# Binding the helical face of a stress responsive A/B barrel domain

This site on a bacterial stress responsive A/B barrel domain poses a problem of mixed chemistry. Glycine, alanine, proline and leucine form a shallow nonpolar surface, bordered by glutamates and arginines. A binder must cover that surface while accommodating charges of both signs.

Target: MIKHVVAFRMDKKLSADEKTDAMNKMKSLLEALPPKIDELEAAEVGINFNPTDAAFDVVLTTTHLSKEALGTYAGHPEHLEVLAYIRSVISERIVVDYEVS

Starting design, a helical minibinder of 81 residues: GSASSSSARREAYEEELAIMIRSARRNVERLRRKGGTPEEIEEMFAFLEAVFADFLSPEALEAFRRYMRELRRELLRRAQQ

The two are predicted to dock like this:
Amino acid sequence: MIKHVVAFRMDKKLSADEKTDAMNKMKSLLEALPPKIDELEAAEVGINFNPTDAAFDVVLTTTHLSKEALGTYAGHPEHLEVLAYIRSVISERIVVDYEVS
Amino acid sequence: GSASSSSARREAYEEELAIMIRSARRNVERLRRKGGTPEEIEEMFAFLEAVFADFLSPEALEAFRRYMRELRRELLRRAQQ
Repeated sequence: MIKHVVAFRMDKKLSADEKTDAMNKMKSLLEALPPKIDELEAAEVGINFNPTDAAFDVVLTTTHLSKEALGTYAGHPEHLEVLAYIRSVISERIVVDYEVS
Repeated sequence: GSASSSSARREAYEEELAIMIRSARRNVERLRRKGGTPEEIEEMFAFLEAVFADFLSPEALEAFRRYMRELRRELLRRAQQ
């Protein structure tokens, strides 16, 4: 089982209201993906409540049965559409992939 | 042994790369069938490279970039017919 964890920083050009709207839209779009993508077992989005200098704004955790499933998810049309939106509203992302059992 | 470990690493690298290549082909062909313009197709290539950089090792990403350049040339040749 694979966990794919991505943290995002929102683009600084966004106003405070624009950031809030964008983070909520990211959460809605990402959490709607599992029923659309067989290779995506689960998607959870957290919005950070404690902004410090080290803090990112949003975290995504996805679950996949294998590295092959993760790769298929990465290129899935439904995922790519959501990612096109996300890339328009973020300035930075970091990624951790790890195996569970 | 060490030969078995080296072989297993090589196989995993090739499998990940093959998955991404198949995905890129599917997505580019979908865009073409929907009537995507040359500019939209170039944007798709750039987007796929950026996305897959999160999933591929540096060596696999370079191999993926070589494949994308070849696919780009093939599509340009087909568009001139």

All complexes here are computer models, and the outcomes drawn from them are predictions, not measurements. Each trial edits the best binder so far, called the parent.

## The nonpolar center and its borders

Trial 1 combines R30Y in helix 1 with A50E and F55L in helix 2, and predicted affinity increases. Tyr30 keeps the arginine's contact with target Pro77, reaches target Glu78 and hydrogen-bonds to target Glu81. Glu50 trades a backbone hydrogen bond to target Arg93 for a salt bridge with target Arg87. Leu55 only grazes the target, where phenylalanine rested against its His4, Leu70 and Ala74. The new polar pairings may help, but the pose also shifts and no edit is isolated. This becomes the parent.

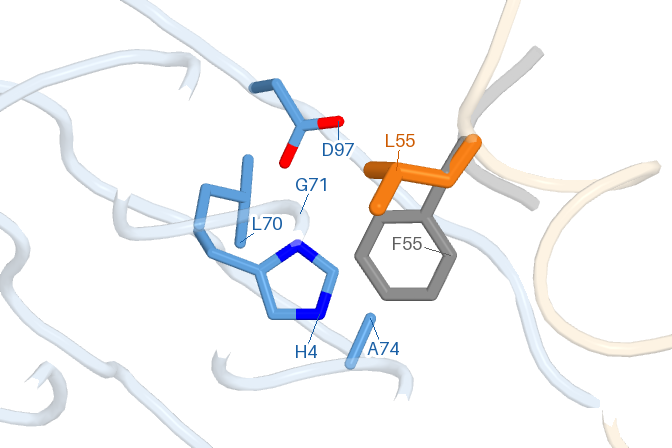
F55L near target His4, Leu70 and Ala74, with the old side chain gray, the new one orange and target residues blue. Only one of the repeated predictions is pictured each time, with dashes for its possible hydrogen bonds; the text follows the consensus of the predictions, so the two can differ.

Trial 2, I19V with G36A, comes out ahead in the prediction. In helix 1, Val19 lies against target Glu68 and Gly71 as isoleucine did, while loop position 36 makes no lasting contact either way. The contacts do not explain the gain. Both edits carry forward.

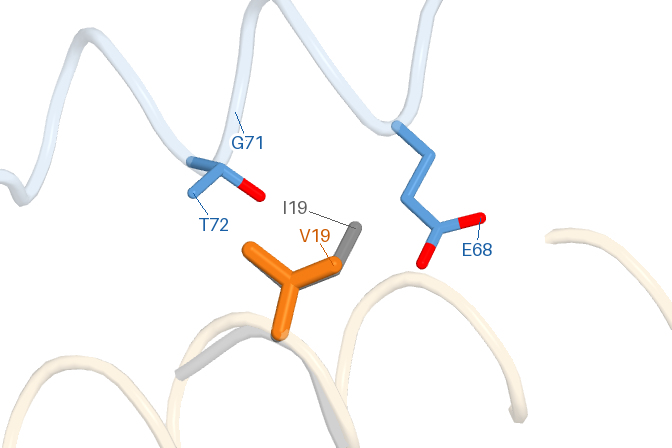
I19V beside target Glu68, Gly71 and Thr72.

Trial 3 makes N27V, M44A and F47M, which are predicted to destabilize the complex greatly. In helix 1, Val27 cannot keep asparagine's hydrogen bond to the target's Gly75 backbone. In helix 2, Ala44 only brushes target Leu80, and Met47 retains target Leu80 and Ala84 but loses Leu83 and Arg87. Thinner coverage of this patch is a plausible cause. The parent stays.

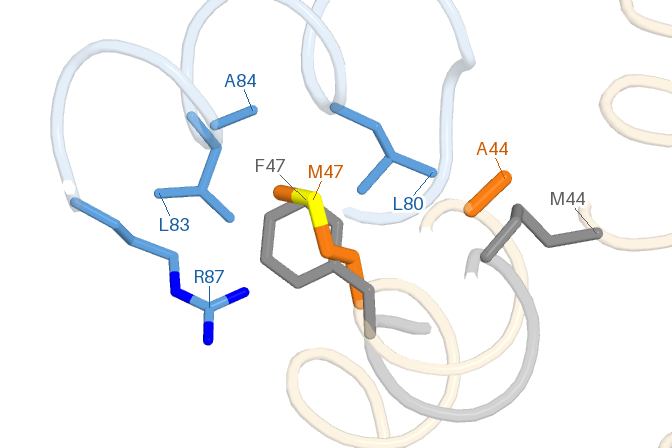
F47M and M44A facing target Leu80, Leu83, Ala84 and Arg87.

With R26F, D54N and L55I in trial 4, the predicted effect is strongly negative, and no reliable pose emerges. In the parent, Arg26 of helix 1 rests on target His76 and Pro77, and Asp54 of helix 2 pairs with target Arg93. Removing these charges could matter, as could the altered branching at 55. None is kept.

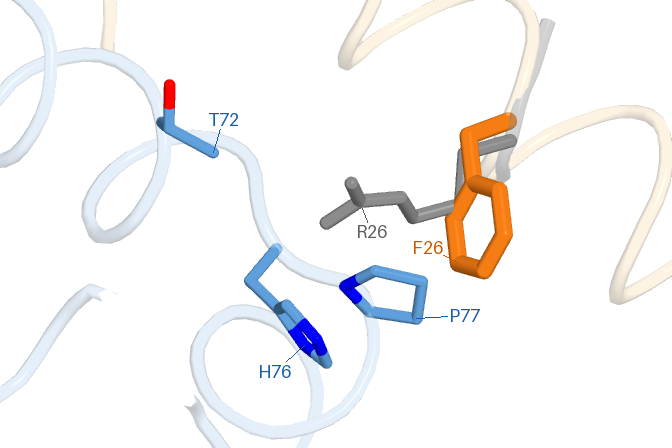
R26F, overlaid on the parent's pose, near target His76 and Pro77.

Trial 5 pairs S23A with E50M, and predicted affinity decreases. Ala23 in helix 1 sits against target Gly75 just as serine did. Met50 still reaches target Arg87 but cannot form a salt bridge, the likelier source of the loss. The parent stands.

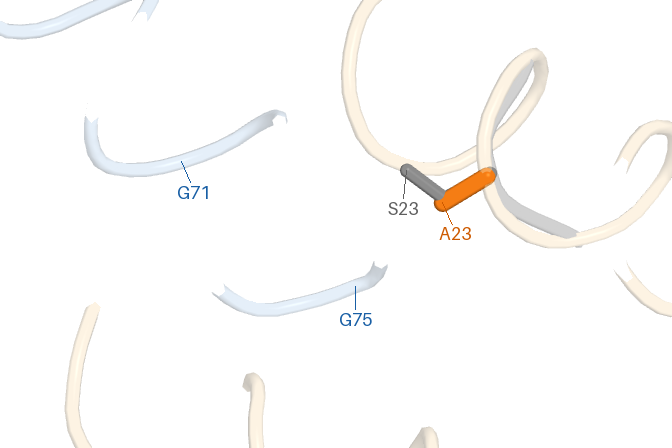
S23A next to target Gly71 and Gly75.

Trial 6, N27D with L55S, falls far behind in the prediction and is dropped. The model cannot place this binder with confidence. Aspartate lacks the amide that lets Asn27 donate a hydrogen bond to the target's Gly75 backbone, and serine offers little nonpolar surface near target Leu70 and Ala74. Either could be responsible.

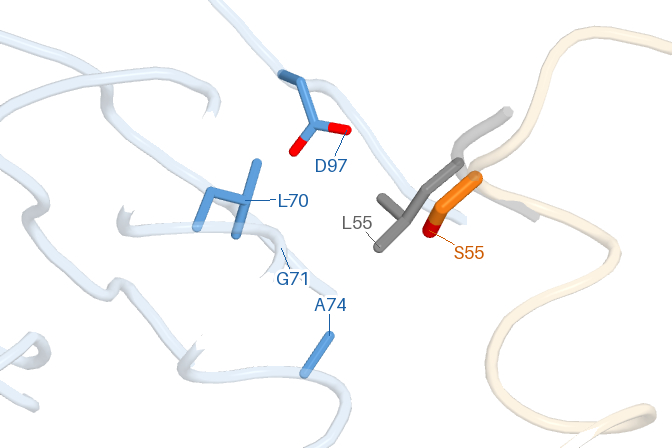
L55S, placed on the parent's pose, near target Leu70 and Ala74.

R26E and F47E, in trial 7, are computed to be highly unfavorable. Glu26 loses hold of target His76 and Pro77, and Glu47 merely skims the patch that phenylalanine covered. Despite target Arg87 nearby, a carboxylate probably suits these leucines poorly. Both edits are discarded.

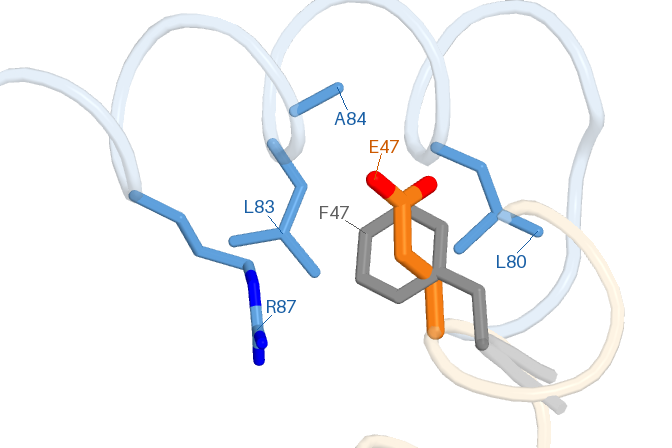
F47E opposite target Leu80, Leu83, Ala84 and Arg87.

## Along the Glu68–Glu81 stretch of the target

Trial 8 introduces R22A and R26H in helix 1, and predicted affinity drops sharply. No dependable pose remains. Ala22 cannot reproduce arginine's salt bridge to target Glu68, and histidine is shorter than the Arg26 that reached target His76 and Pro77. Losing positive charge beside an acidic surface may contribute. The parent keeps both arginines.

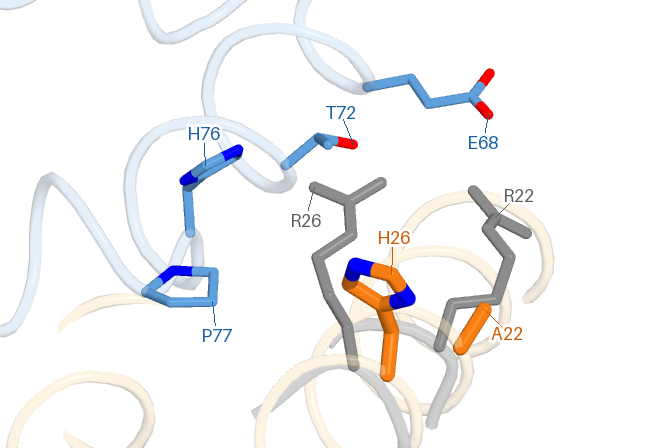
R26H and R22A, set onto the parent's pose, near target Glu68, His76 and Pro77.

For trial 9, S23N with L55E, the predicted effect is strongly negative, with the binder's placement uncertain. Asparagine may crowd target Gly75, where the smaller serine fits. Glutamate at 55 would bring negative charge toward target Asp97 and nonpolar Leu70. Neither edit is retained.

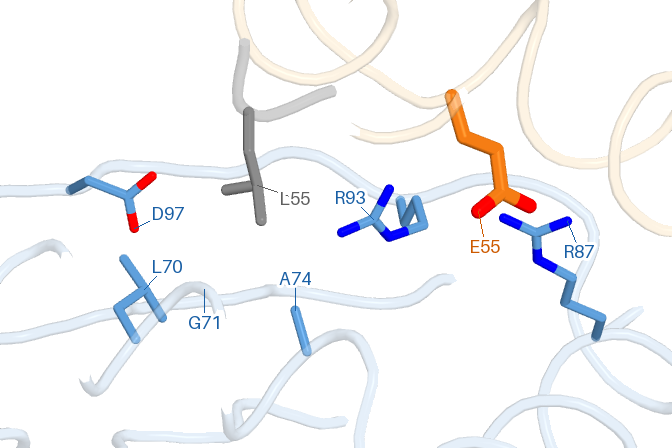
L55E, superimposed on the parent's pose, near target Leu70, Ala74 and Asp97.

Trial 10 makes K34F in helix 1 and L48T in helix 2, together predicted to destabilize the complex severely. Phe34 meets target Pro77 but gives up lysine's salt bridge to target Glu81, while Thr48 scarcely reaches target Gly75, which leucine covered. The pose moves, and binder Val19, Ser23 and Arg26 lose packing. New contacts near target Glu68 apparently do not compensate, and the parent stays.

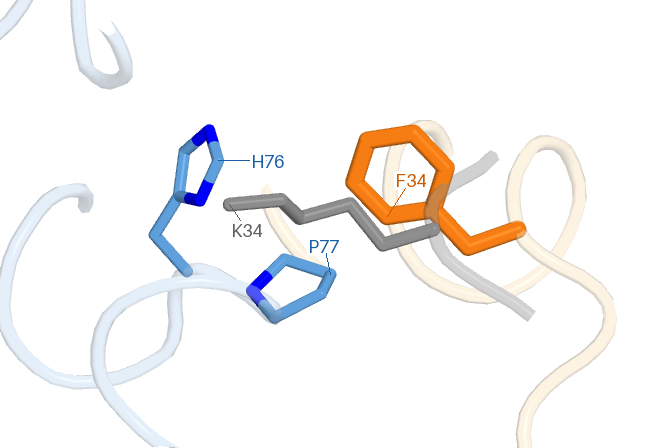
K34F near target His76 and Pro77, with the old binder laid onto the new pose.

Y30Q and L48H put trial 11 far behind in the prediction, and both are rejected. No convincing pose is found. Glutamine can hydrogen-bond but lacks the ring that Tyr30 lays on target Pro77, and histidine brings polarity to the nonpolar contact over target Gly75. Both changes plausibly weaken packing.

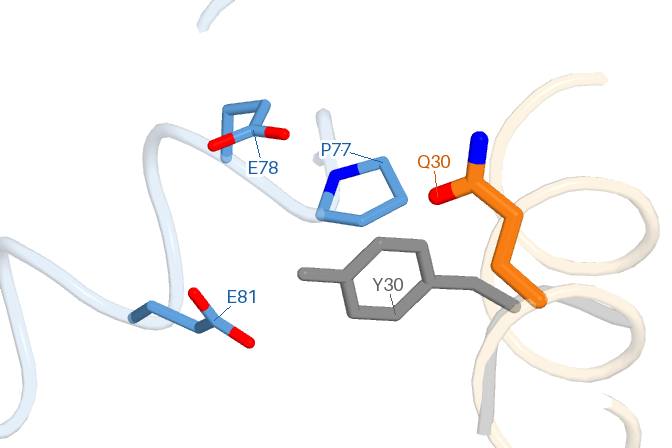
Y30Q, mapped onto the parent's pose, beside target Pro77, Glu78 and Glu81.

## Around target Leu80

Trial 12 combines N27V with F47L and is computed to be favorable. Val27 gives up the hydrogen bond to target Gly75 but stays against target Pro77. Leu47 preserves phenylalanine's contacts with target Leu80, Leu83, Ala84 and Arg87, and binder Met44 and Leu48 now settle onto target Leu80. The smaller leucine may let helix 2 sit closer. Since N27V also appears in trial 3, the loss there probably depends on its companion edits. This is the new parent.

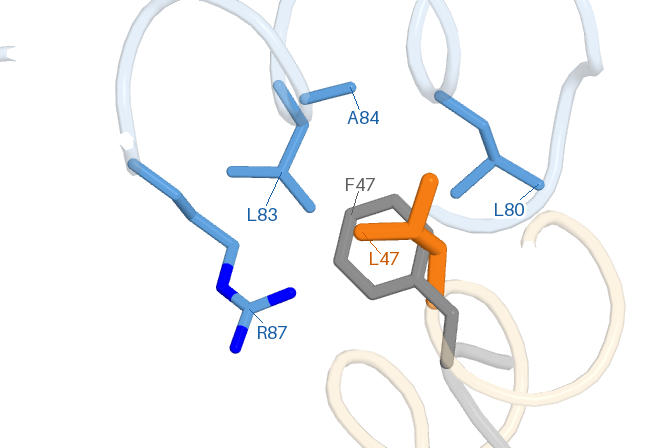
F47L against target Leu80, Leu83, Ala84 and Arg87.

In trial 13, L48R and E50H, predicted affinity decreases steeply. Arg48 hydrogen-bonds to the target's Gly75 backbone and still touches its Leu80, while His50 replaces the salt bridge to target Arg87 with a hydrogen bond. These bonds probably cannot repay burying one charge and removing another's partner. The parent is unchanged.

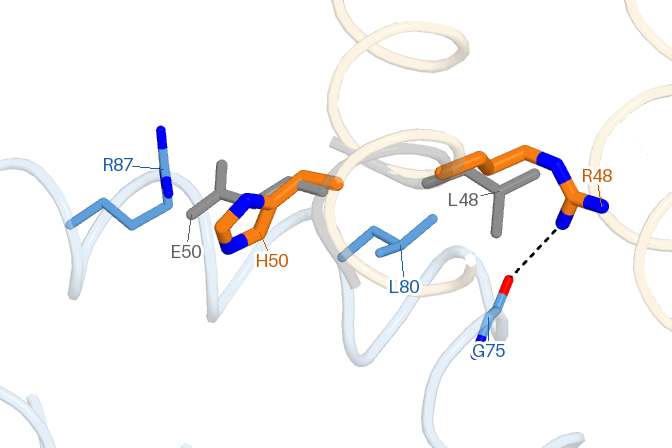
L48R and E50H with target Gly75, Leu80 and Arg87.

Trial 14, Y30L with V51I, is computed to be very unfavorable and is set aside. Ile51 in helix 2 extends valine's contact with target Ala74 to target Leu80 and Leu83. Leu30, however, hardly meets target Pro77 and cannot hydrogen-bond to target Glu81. Losing tyrosine seems the likelier cause, though isoleucine could also crowd the interface.

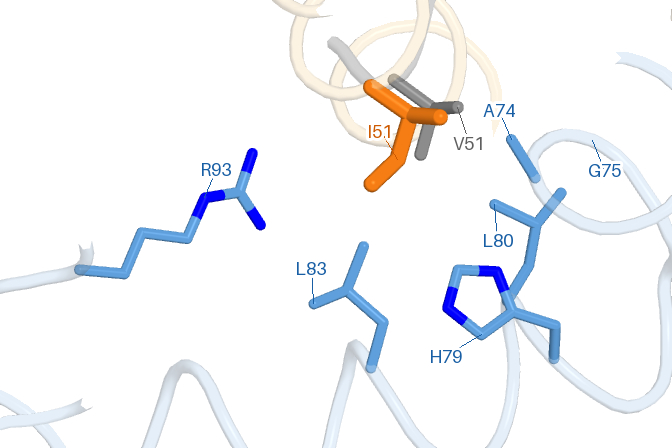
V51I near target Ala74, Leu80 and Leu83.

M44H and F52T, both in helix 2, leave trial 15 behind in the prediction. His44 gains a hydrogen bond to target Glu81 but loses methionine's contacts with target Pro77 and Leu80. Thr52 no longer covers target Gly75. The lost nonpolar packing appears to outweigh the new bond, and the parent stands.

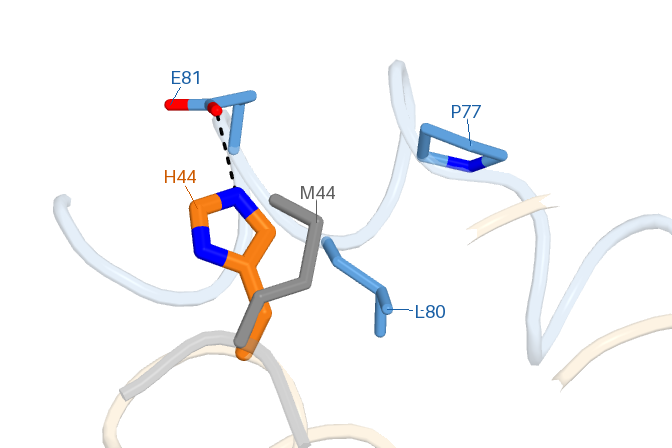
M44H beside target Pro77, Leu80 and Glu81.

Trial 16 makes L47A, E50F and F52E, and the predicted effect is negative. Of leucine's target partners, Ala47 keeps only Leu80. Phe50 spreads over target Leu83, Arg87 and Arg93 without a salt bridge, and Glu52 only brushes target Gly75. The ring at 50 may partly offset the lost packing, but none of these edits carries forward.

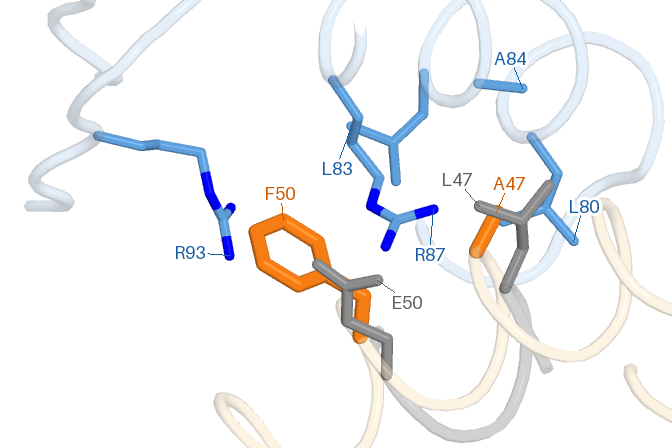
L47A and E50F facing target Leu80, Leu83, Arg87 and Arg93.

## The periphery

Trial 17, A12E with L56Y, is predicted to stabilize the complex. Position 12 in helix 1 has no persistent target contact before or after. In the loop after helix 2, Tyr56 lightly touches target Lys67 and Gly71, where leucine had no stable contact. So faint a touch hardly explains the gain. Both edits join the parent.

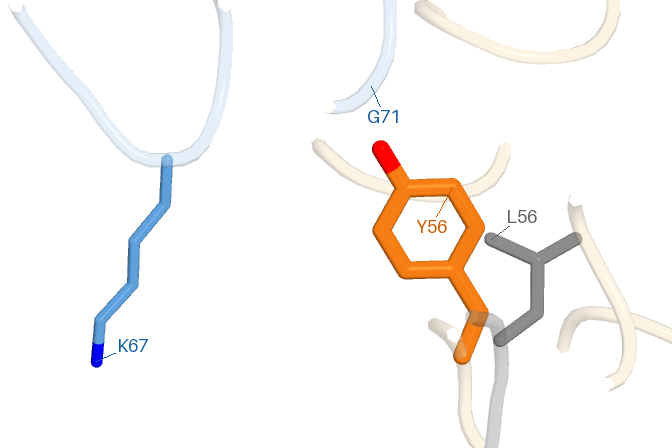
L56Y near target Lys67 and Gly71.

With R9G in helix 1 and Q80G in helix 3, trial 18 leaves predicted affinity essentially unchanged. Neither position engages the target before or after, which probably explains the indifference. The parent is retained.

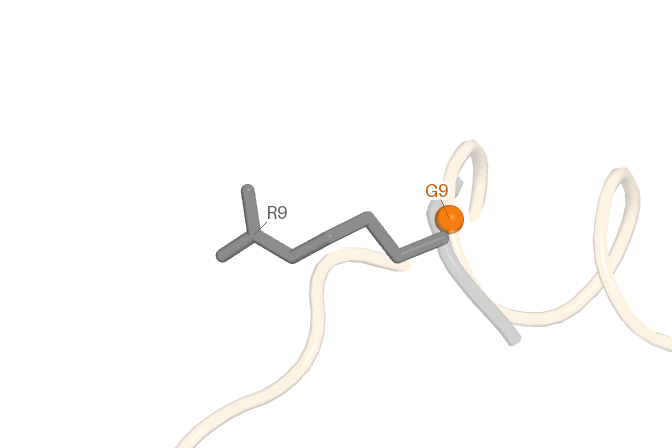
R9G, with no target residue close enough to draw.

## What the predictions favor

The best design comes from trial 17. It carries A12E, I19V, N27V, R30Y, G36A, F47L, A50E, F55L and L56Y, has a confidently modeled interface, and comes out far ahead of the start in the prediction.

Final design: GSASSSSARREEYEEELAVMIRSARRVVEYLRRKGATPEEIEEMFALLEEVFADLYSPEALEAFRRYMRELRRELLRRAQQ

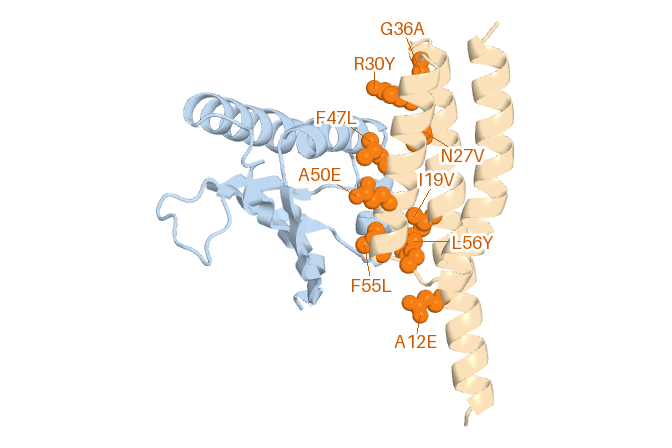
The final complex, with the target pale blue, the binder pale orange and side chains changed from the start as orange spheres.

Because edits always come in groups, preferences at single positions are inferences. The predictions favor a nonpolar center, with binder Met44, Leu47, Leu48 and Val51 around target Leu80, binder Phe52 over target Gly75, and binder Leu55 against target Leu70. On helix 1, they favor compact side chains at 19, 23 and 27, and tyrosine at 30 to cover target Pro77 while hydrogen-bonding to target Glu81.

Around that center, they favor complementary charges. Binder Arg22 and Lys34 pair with target Glu68 and Glu81, and binder Glu50 and Asp54 with target Arg87 and Arg93. Binder Arg26 belongs over target His76 and Pro77, since every variant replacing it fares far worse.

The predictions disfavor removing those salt bridges, placing polar or charged side chains at binder positions 44, 47, 48, 52 or 55, and trading central packing for an extra hydrogen bond.